# Reading a nanobody interface, mutation by mutation

Our target was a HicB family antitoxin of a type II toxin-antitoxin system, from the Terrabacteria group.

Target sequence: MKTKTREAKTLKDYLKFQYPITLYPEIEGGYTVEIKELPGCITQGETLEEALEMIEDAKTAWITVNLELGNPIPLPSTERKYSGRFVVRLPSTLHQQLAEEAERNGVSLNQMVSTLLAERHGKNSRL

Starting nanobody, numbered sequentially along the chain: QVQLVESGGGLVRTGGSLRLSCAASGSTSSILAMKWYRQAPGLQREWIATIRRSGSVNYASSVEGRFTGSRENEETVYLYLNNLEPEDTAVYYCEVDLFGTLESYWGQGTQVTVSS

The two are predicted to dock like this:
Amino acid sequence: MKTKTREAKTLKDYLKFQYPITLYPEIEGGYTVEIKELPGCITQGETLEEALEMIEDAKTAWITVNLELGNPIPLPSTERKYSGRFVVRLPSTLHQQLAEEAERNGVSLNQMVSTLLAERHGKNSRL
Amino acid sequence: QVQLVESGGGLVRTGGSLRLSCAASGSTSSILAMKWYRQAPGLQREWIATIRRSGSVNYASSVEGRFTGSRENEETVYLYLNNLEPEDTAVYYCEVDLFGTLESYWGQGTQVTVSS
């Protein structure tokens, strides 16, 4: 009974991905540990070494259960790829204003828009 | 819901050996690890070993080299206690960690007494 295609990922495929883990040292000793990108993938260990091994076991169990249930499994953030290209639809008046401003400043429309997005994003970004 | 039964405790002389067993029953498919703890009179409970679903074992430094954990199947683990000393006298408990929760289940314990 094999219905998977070359496009379907298996448990072995998912286990190759490196999901970020988060460790919480506990005041009384030991660690709580989770994979935030896999909701509910949480466990604990008495030592750092045990906690790191336990979260790998929990990851395996989490992925196994979700594959059996047919639930989508998130890819880790490190596996997402962005080309840097996308389509934006603008009001024609704004498009004209940006094009005229780019011409006045001696840059391409693409360069003007990229700069404006970077500036606005920089102002809103926080550490 | 998981129930745990420890067995194999007893009285033994210094230098002796024992095998403890822990058997789980109930909803055991979610067991992630089965662990051993001990508690001597007047002391805090001490972690001894974690036997993971894979069969791999983590040990506390106080017992590494003398105690050996093993897994028979998904519901049964052993703890082999070797070269026992009077300081190993304690009630030994089995505990399980379940997948998807931080809740844990404990057995009632088995007494190990090491005489000089």
């Amino acid at each position: 009974m094999k219905t998977k295609t070359r496009e379907a990922k298996t448990l072995k495929d998912y286990l190759k991905f490196q999901y970020p883990i988060t460790l919480y040292p506990e005041i009384e000793g030991g660690y709580t540990v989770e994979i935030k990108e896999l909701p509910g993938c949480i466990t604990q260990g008495e030592t750092l070494e045990e906690a790191l091994e336990m979260i790998e076991d929990a990851k395996t169990a989490w992925i196994t259960v979700n594959l059996e249930l047919g639930n989508p499994i998130p890819l880790p953030s490190t596996e997402r790829k962005y080309s840097g290209r996308f389509v934006v639809r603008l009001p024609s008046t704004l498009h004209q204003q940006l094009a005229e401003e780019a011409e006045r400043n001696g840059v391409s429309l693409n360069q003007m828009v990229s700069t404006l997005l970077a500036e606005r994003h920089g102002k809103n970004s926080r550490l | 819901q998981v129930q745990l039964v420890e067995s194999g405790g007893g009285l033994v002389r210094t230098g002796g050996s024992l095998r403890l067993s822990c058997a789980a029953s109930g909803s055991t498919s979610s067991i992630l690890a089965m662990k051993w703890y001990r508690q001597a009179p007047g002391l805090q409970r001490e972690w001894i070993a974690t036997i993971r679903r894979s069969g791999s074992v983590n040990y506390a430094s106080s017992v590494e080299g003398r105690f050996t954990g093993s897994r028979e199947n998904e519901e049964t683990v052993y703890l082999y206690l070797n070269n026992l000393e009077p300081e190993d006298t304690a009630v030994y408990y089995c505990e399980v960690d379940l997948f998807g929760t931080l809740e844990s289940y404990w057995g009632q314990g088995t007494q190990v007494t090491v005489s000089s």

The structures and outcomes that follow are a model's predictions, plausible but untested by experiment.

## 1. Positions 32 and 56

We began with two mutations together: L to Q at position 32 in CDR1, and S to N at position 56 in CDR2. The modelled interaction got stronger, and this variant became the running best.

The binder's L32 had rested against the target's helical M54, D57 and A58. Glutamine stayed against M54 and added hydrogen bonds to its backbone and to target T43. Meanwhile, binder F99 traded target W62 for A58. Position 56 made no lasting contact before or after, so the glutamine was the likelier cause, though it was not tested alone.

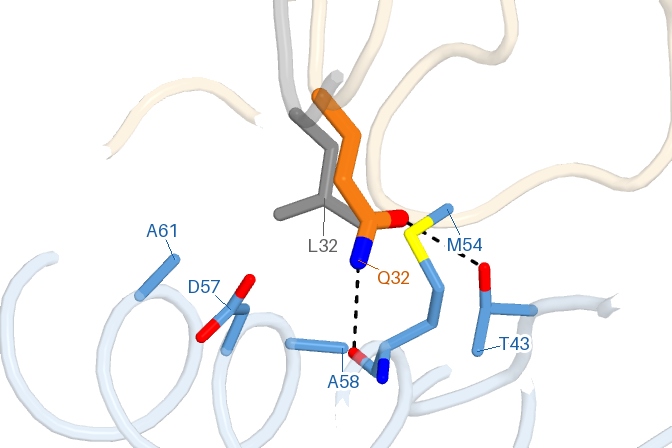
L to Q at position 32 near target T43, M54, D57 and A58, with the old side chain gray, the new one orange and target residues blue. Here and below, any dashes link polar atoms that lie close in one sampled model; a bond that most other predictions lack is treated as absent in the text.

## 2. Position 32

Next came Q to M at position 32, which made the nanobody far less likely to bind, by the model. No reliable complex emerged. Methionine is about as long as glutamine but has no amide, so losing the hydrogen bonds to target T43 and M54 was a plausible explanation.

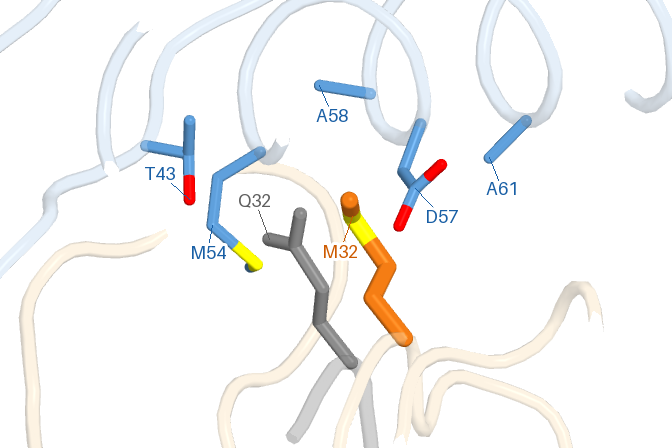
Q to M at position 32, beside target T43, M54 and A58.

## 3. Position 32

What about Q to D at position 32? It underperformed the running best badly in silico, and the model could not settle on a placement. Polarity alone was apparently not enough. Aspartate is shorter than glutamine, its side chain cannot donate a hydrogen bond, and it would have brought negative charge near target D57.

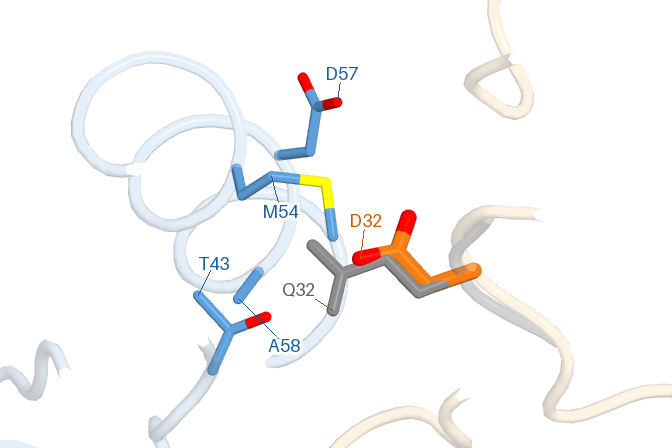
Q to D at position 32, laid onto the earlier design's pose, with target T43, M54 and D57.

## 4. Position 99

In CDR3, F to I at position 99 left the modelled interaction much weaker. The ring had lain over target A58 and A61; with isoleucine, the binding geometry became uncertain. Alanines leave a shallow patch on a helix, which a broad ring probably covered better than a short, branched side chain.

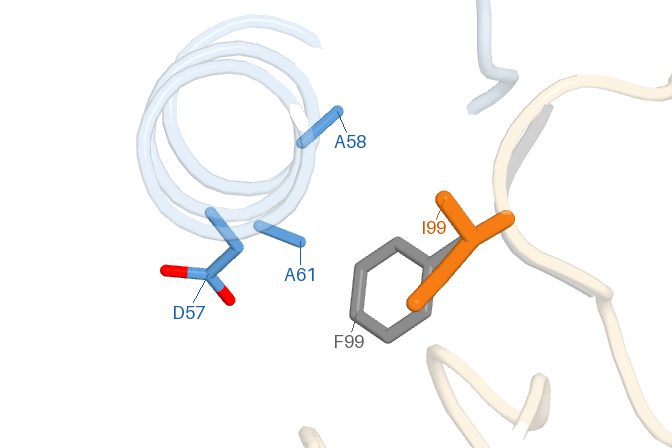
F to I at position 99, facing target D57, A58 and A61.

## 5. Position 52

Over in CDR2, the variant with R to T at position 52 underperformed in silico. Arginine had stretched along target E53 and M54, forming salt bridges with E53 and D57. Threonine instead met target I42, with the nanobody sitting differently. Removing that long, positive side chain may have released an anchor on the acidic helix.

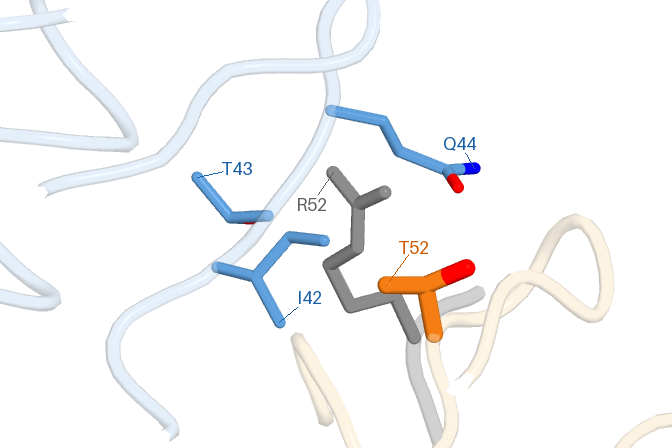
R to T at position 52, with the old binder laid onto the new pose near target I42, T43 and Q44.

## 6. Positions 97 and 102

This variant paired two CDR3 mutations, D to S at position 97 and L to R at position 102. By the model, binding became far less likely.

Binder D97 had hydrogen-bonded to target Q44, while binder L102 had leaned on the strand residues T32, I42 and T43 of the target. The variant gave no dependable structure. The lost bond, a charge on a largely nonpolar patch, or both could have been responsible.

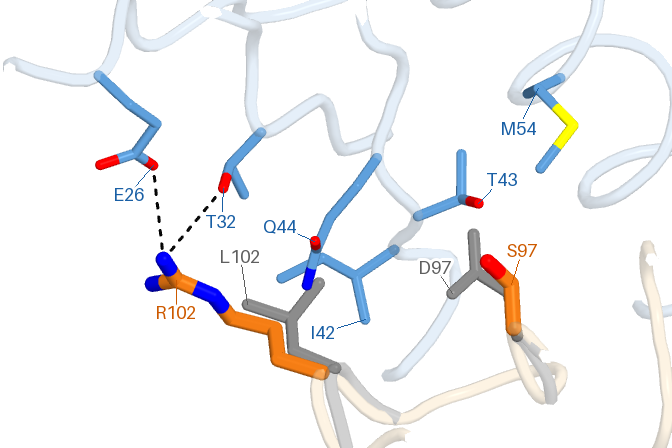
D to S at position 97 and L to R at position 102, with target T32, I42, T43 and Q44.

## 7. Position 58

With N to K at position 58 in CDR2, the modelled interaction weakened sharply. Asparagine had sat against target E50 and hydrogen-bonded to target E53. Lysine formed a salt bridge with E53 but gave up E50. The contacts did not readily explain so large a drop, though the compact amide may have fitted better. An attractive charge pair was no guarantee of improvement.

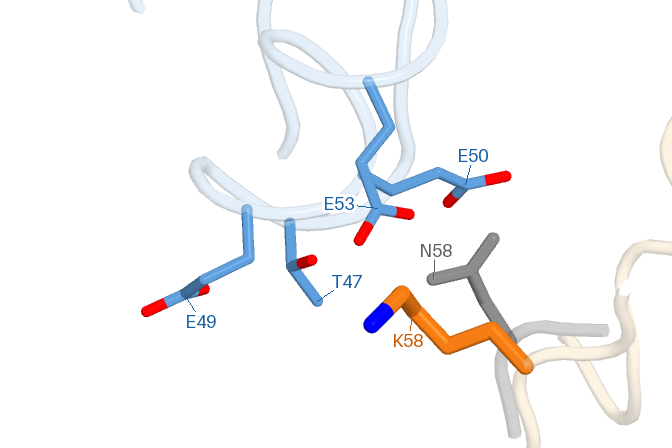
N to K at position 58, near target E50 and E53.

## 8. Position 102

Back in CDR3, L to G at position 102 underperformed by a wide margin in silico. Glycine removed the side chain that had covered target T32, I42 and T43, and the nanobody's placement became unreliable. That suggested the target's strands needed hydrophobic bulk here.

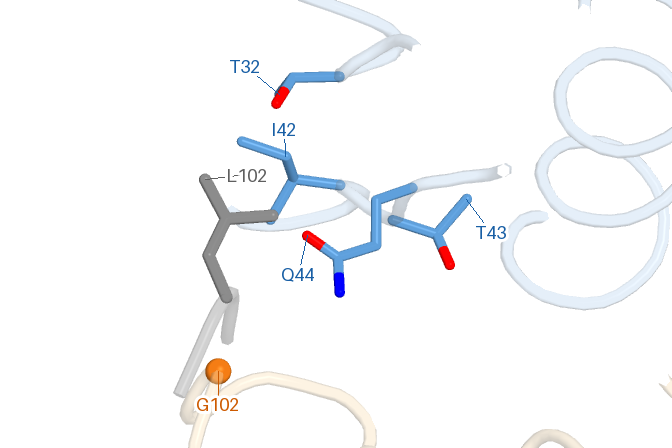
L to G at position 102, over target T32, I42, T43 and Q44.

## 9. Position 95

At the base of CDR3 came E to S at position 95. The model judged this variant more likely to bind, and it became the running best.

Glutamate had only grazed target Q44, and serine made no consistent contact. Elsewhere, binder S104 gained a hydrogen bond to Q44, while binder K35 lost its salt bridge to target E50. The benefit was presumably indirect, perhaps from shedding negative charge near an acidic surface, but the contacts left it unexplained.

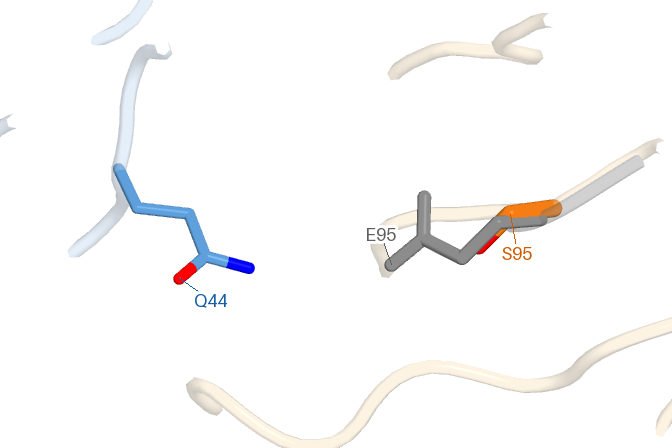
E to S at position 95, with target Q44.

## 10. Position 100

Further along CDR3, G to F at position 100 strengthened the modelled interaction and was carried forward into the running best.

Glycine had merely brushed target G40 and I42. Phenylalanine reached A61 and W62 on the target's helix, extending the hydrophobic contact made by binder F99. This added burial apparently outweighed the loss of the hydrogen bond between binder S104 and target Q44.

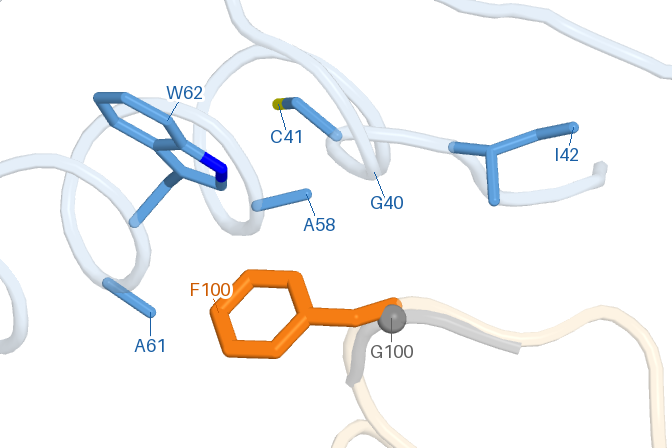
G to F at position 100, among target G40, I42, A61 and W62.

## 11. Position 97

Now D to S at position 97 appeared on its own. The modelled interaction was essentially unchanged, and the running best kept its aspartate.

Serine lost the hydrogen bond to target Q44 and only skimmed Q44 and M54, while binder K35 moved its salt bridge from target E46 to E50. So that hydrogen bond looked dispensable. This pointed to arginine at position 102 as the problem in variant 6, although the background had since changed.

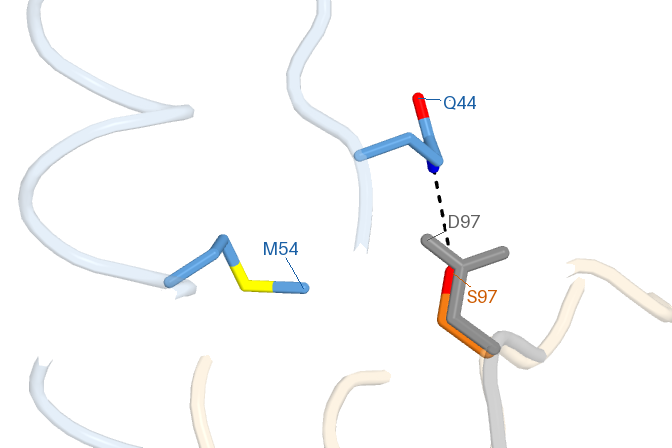
D to S at position 97, near target Q44 and M54.

## 12. Position 100

Then came F to V at position 100, and binding was much less likely, by the model. The ring's contacts with target A61 and W62 gave way to a poorly defined complex. Valine is hydrophobic too, but was probably too short to stand in for phenylalanine.

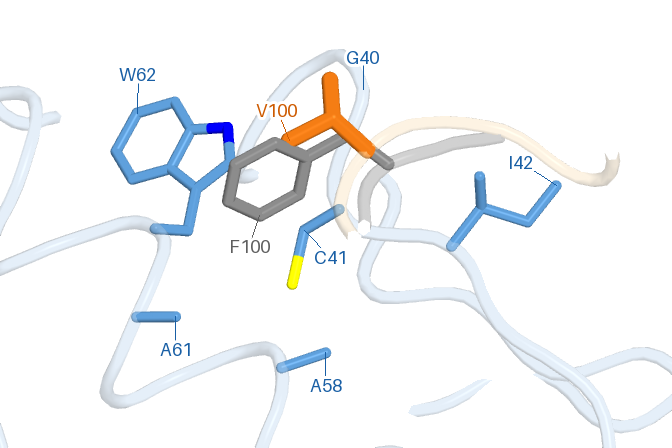
F to V at position 100, with target I42, A61 and W62.

## 13. Position 100

And F to I at position 100? This also underperformed heavily in silico, with no trustworthy arrangement against target A61 and W62. Reach could not be the whole story, because even glycine had supported a defined complex. Both valine and isoleucine branch next to the backbone, which may have crowded or distorted this loop.

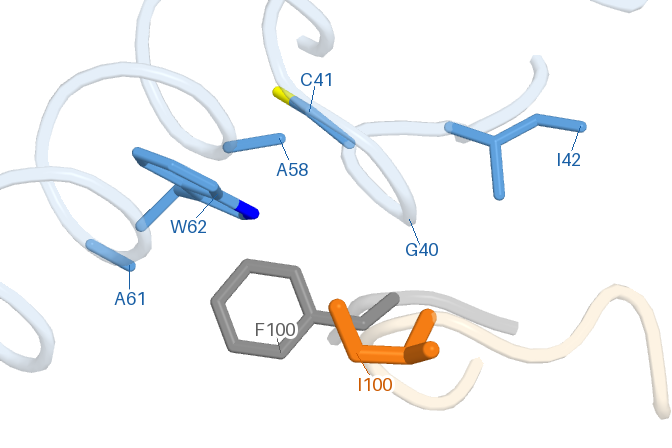
F to I at position 100, beside target G40, I42, A61 and W62.

## 14. Position 52

Returning to CDR2, R to Y at position 52 greatly weakened the modelled interaction, leaving the nanobody's position unresolved. Tyrosine offered bulk but could not form arginine's salt bridges with target E53 and D57. Since both a small and a large neutral residue had fallen short, positive charge seemed important here.

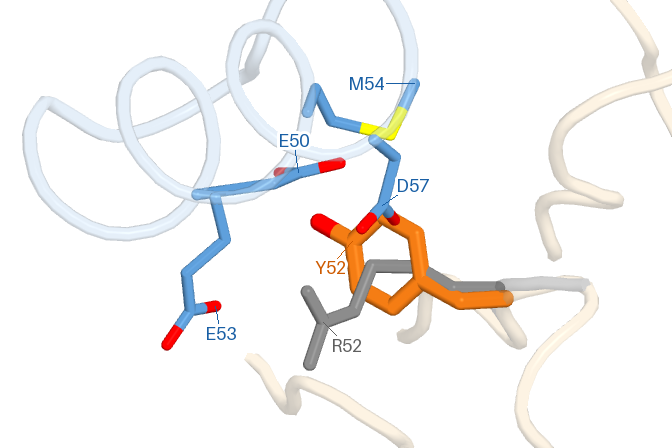
R to Y at position 52, laid onto the earlier design's pose, with target E53, M54 and D57.

## 15. Positions 33 and 99

Here A to G at position 33 in CDR1 came with F to M at position 99 in CDR3. Together they severely underperformed the running best in silico.

Glycine lost alanine's contact with target M54. Methionine kept the ring's contact with target A61 but not A58, and binder K35 lost its salt bridge to target E46. Thinner packing along the helix was a likely cause, but neither mutation could be blamed alone.

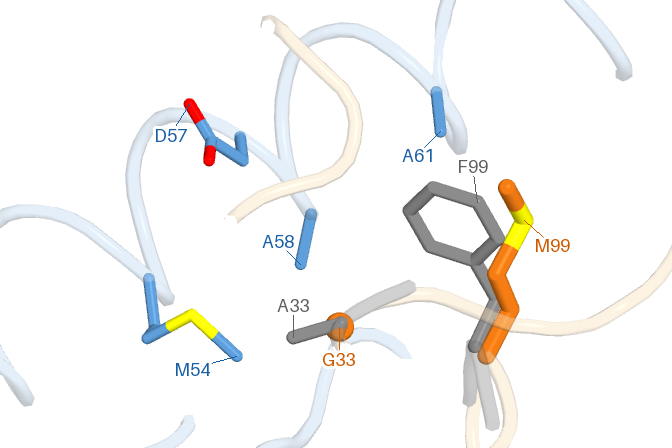
A to G at position 33 and F to M at position 99, with target M54, A58 and A61.

## What this target wanted

The best design overall was variant 10, which far outperformed the starting nanobody in silico. It carried L to Q at position 32, S to N at position 56, E to S at position 95 and G to F at position 100, and its interface was predicted with confidence.

Final sequence: QVQLVESGGGLVRTGGSLRLSCAASGSTSSIQAMKWYRQAPGLQREWIATIRRSGNVNYASSVEGRFTGSRENEETVYLYLNNLEPEDTAVYYCSVDLFFTLESYWGQGTQVTVSS

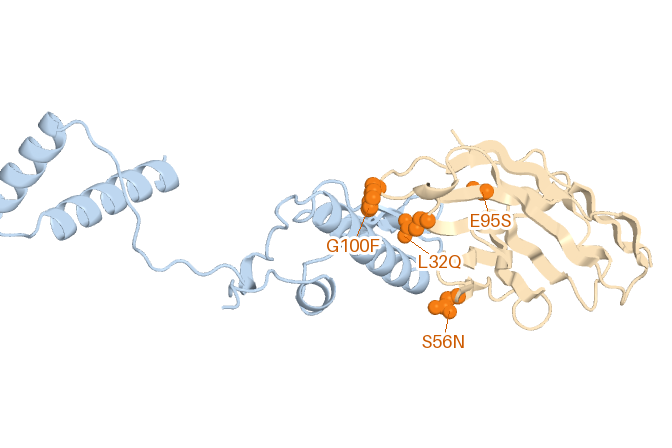
The whole final complex, with the target pale blue, the binder pale orange and the side chains that differ from the start as orange spheres.

Along the target's helix, the predictions favored aromatic rings at binder positions 99 and 100, covering target A58, A61 and W62. They favored arginine at position 52 for target E53 and D57, and asparagine at position 58 for target E50 and E53. Glutamine at position 32 linked target T43 to M54, which binder A33 also touched. On the strands, they favored leucine at position 102.

The binder's K35, Y37, W47 and T50 held the patch around target E46, T47 and E50, but were never varied. Serine was preferred to glutamate at position 95, and tolerated at 97.

The predictions argued against methionine or aspartate at binder position 32, neutral residues at 52, lysine at 58, side chains branched near the backbone at 99 or 100, and stripping the side chain from 102. Overall, they favored a binder that covered the nonpolar patches with the right shapes and placed its amides and charges where they fitted.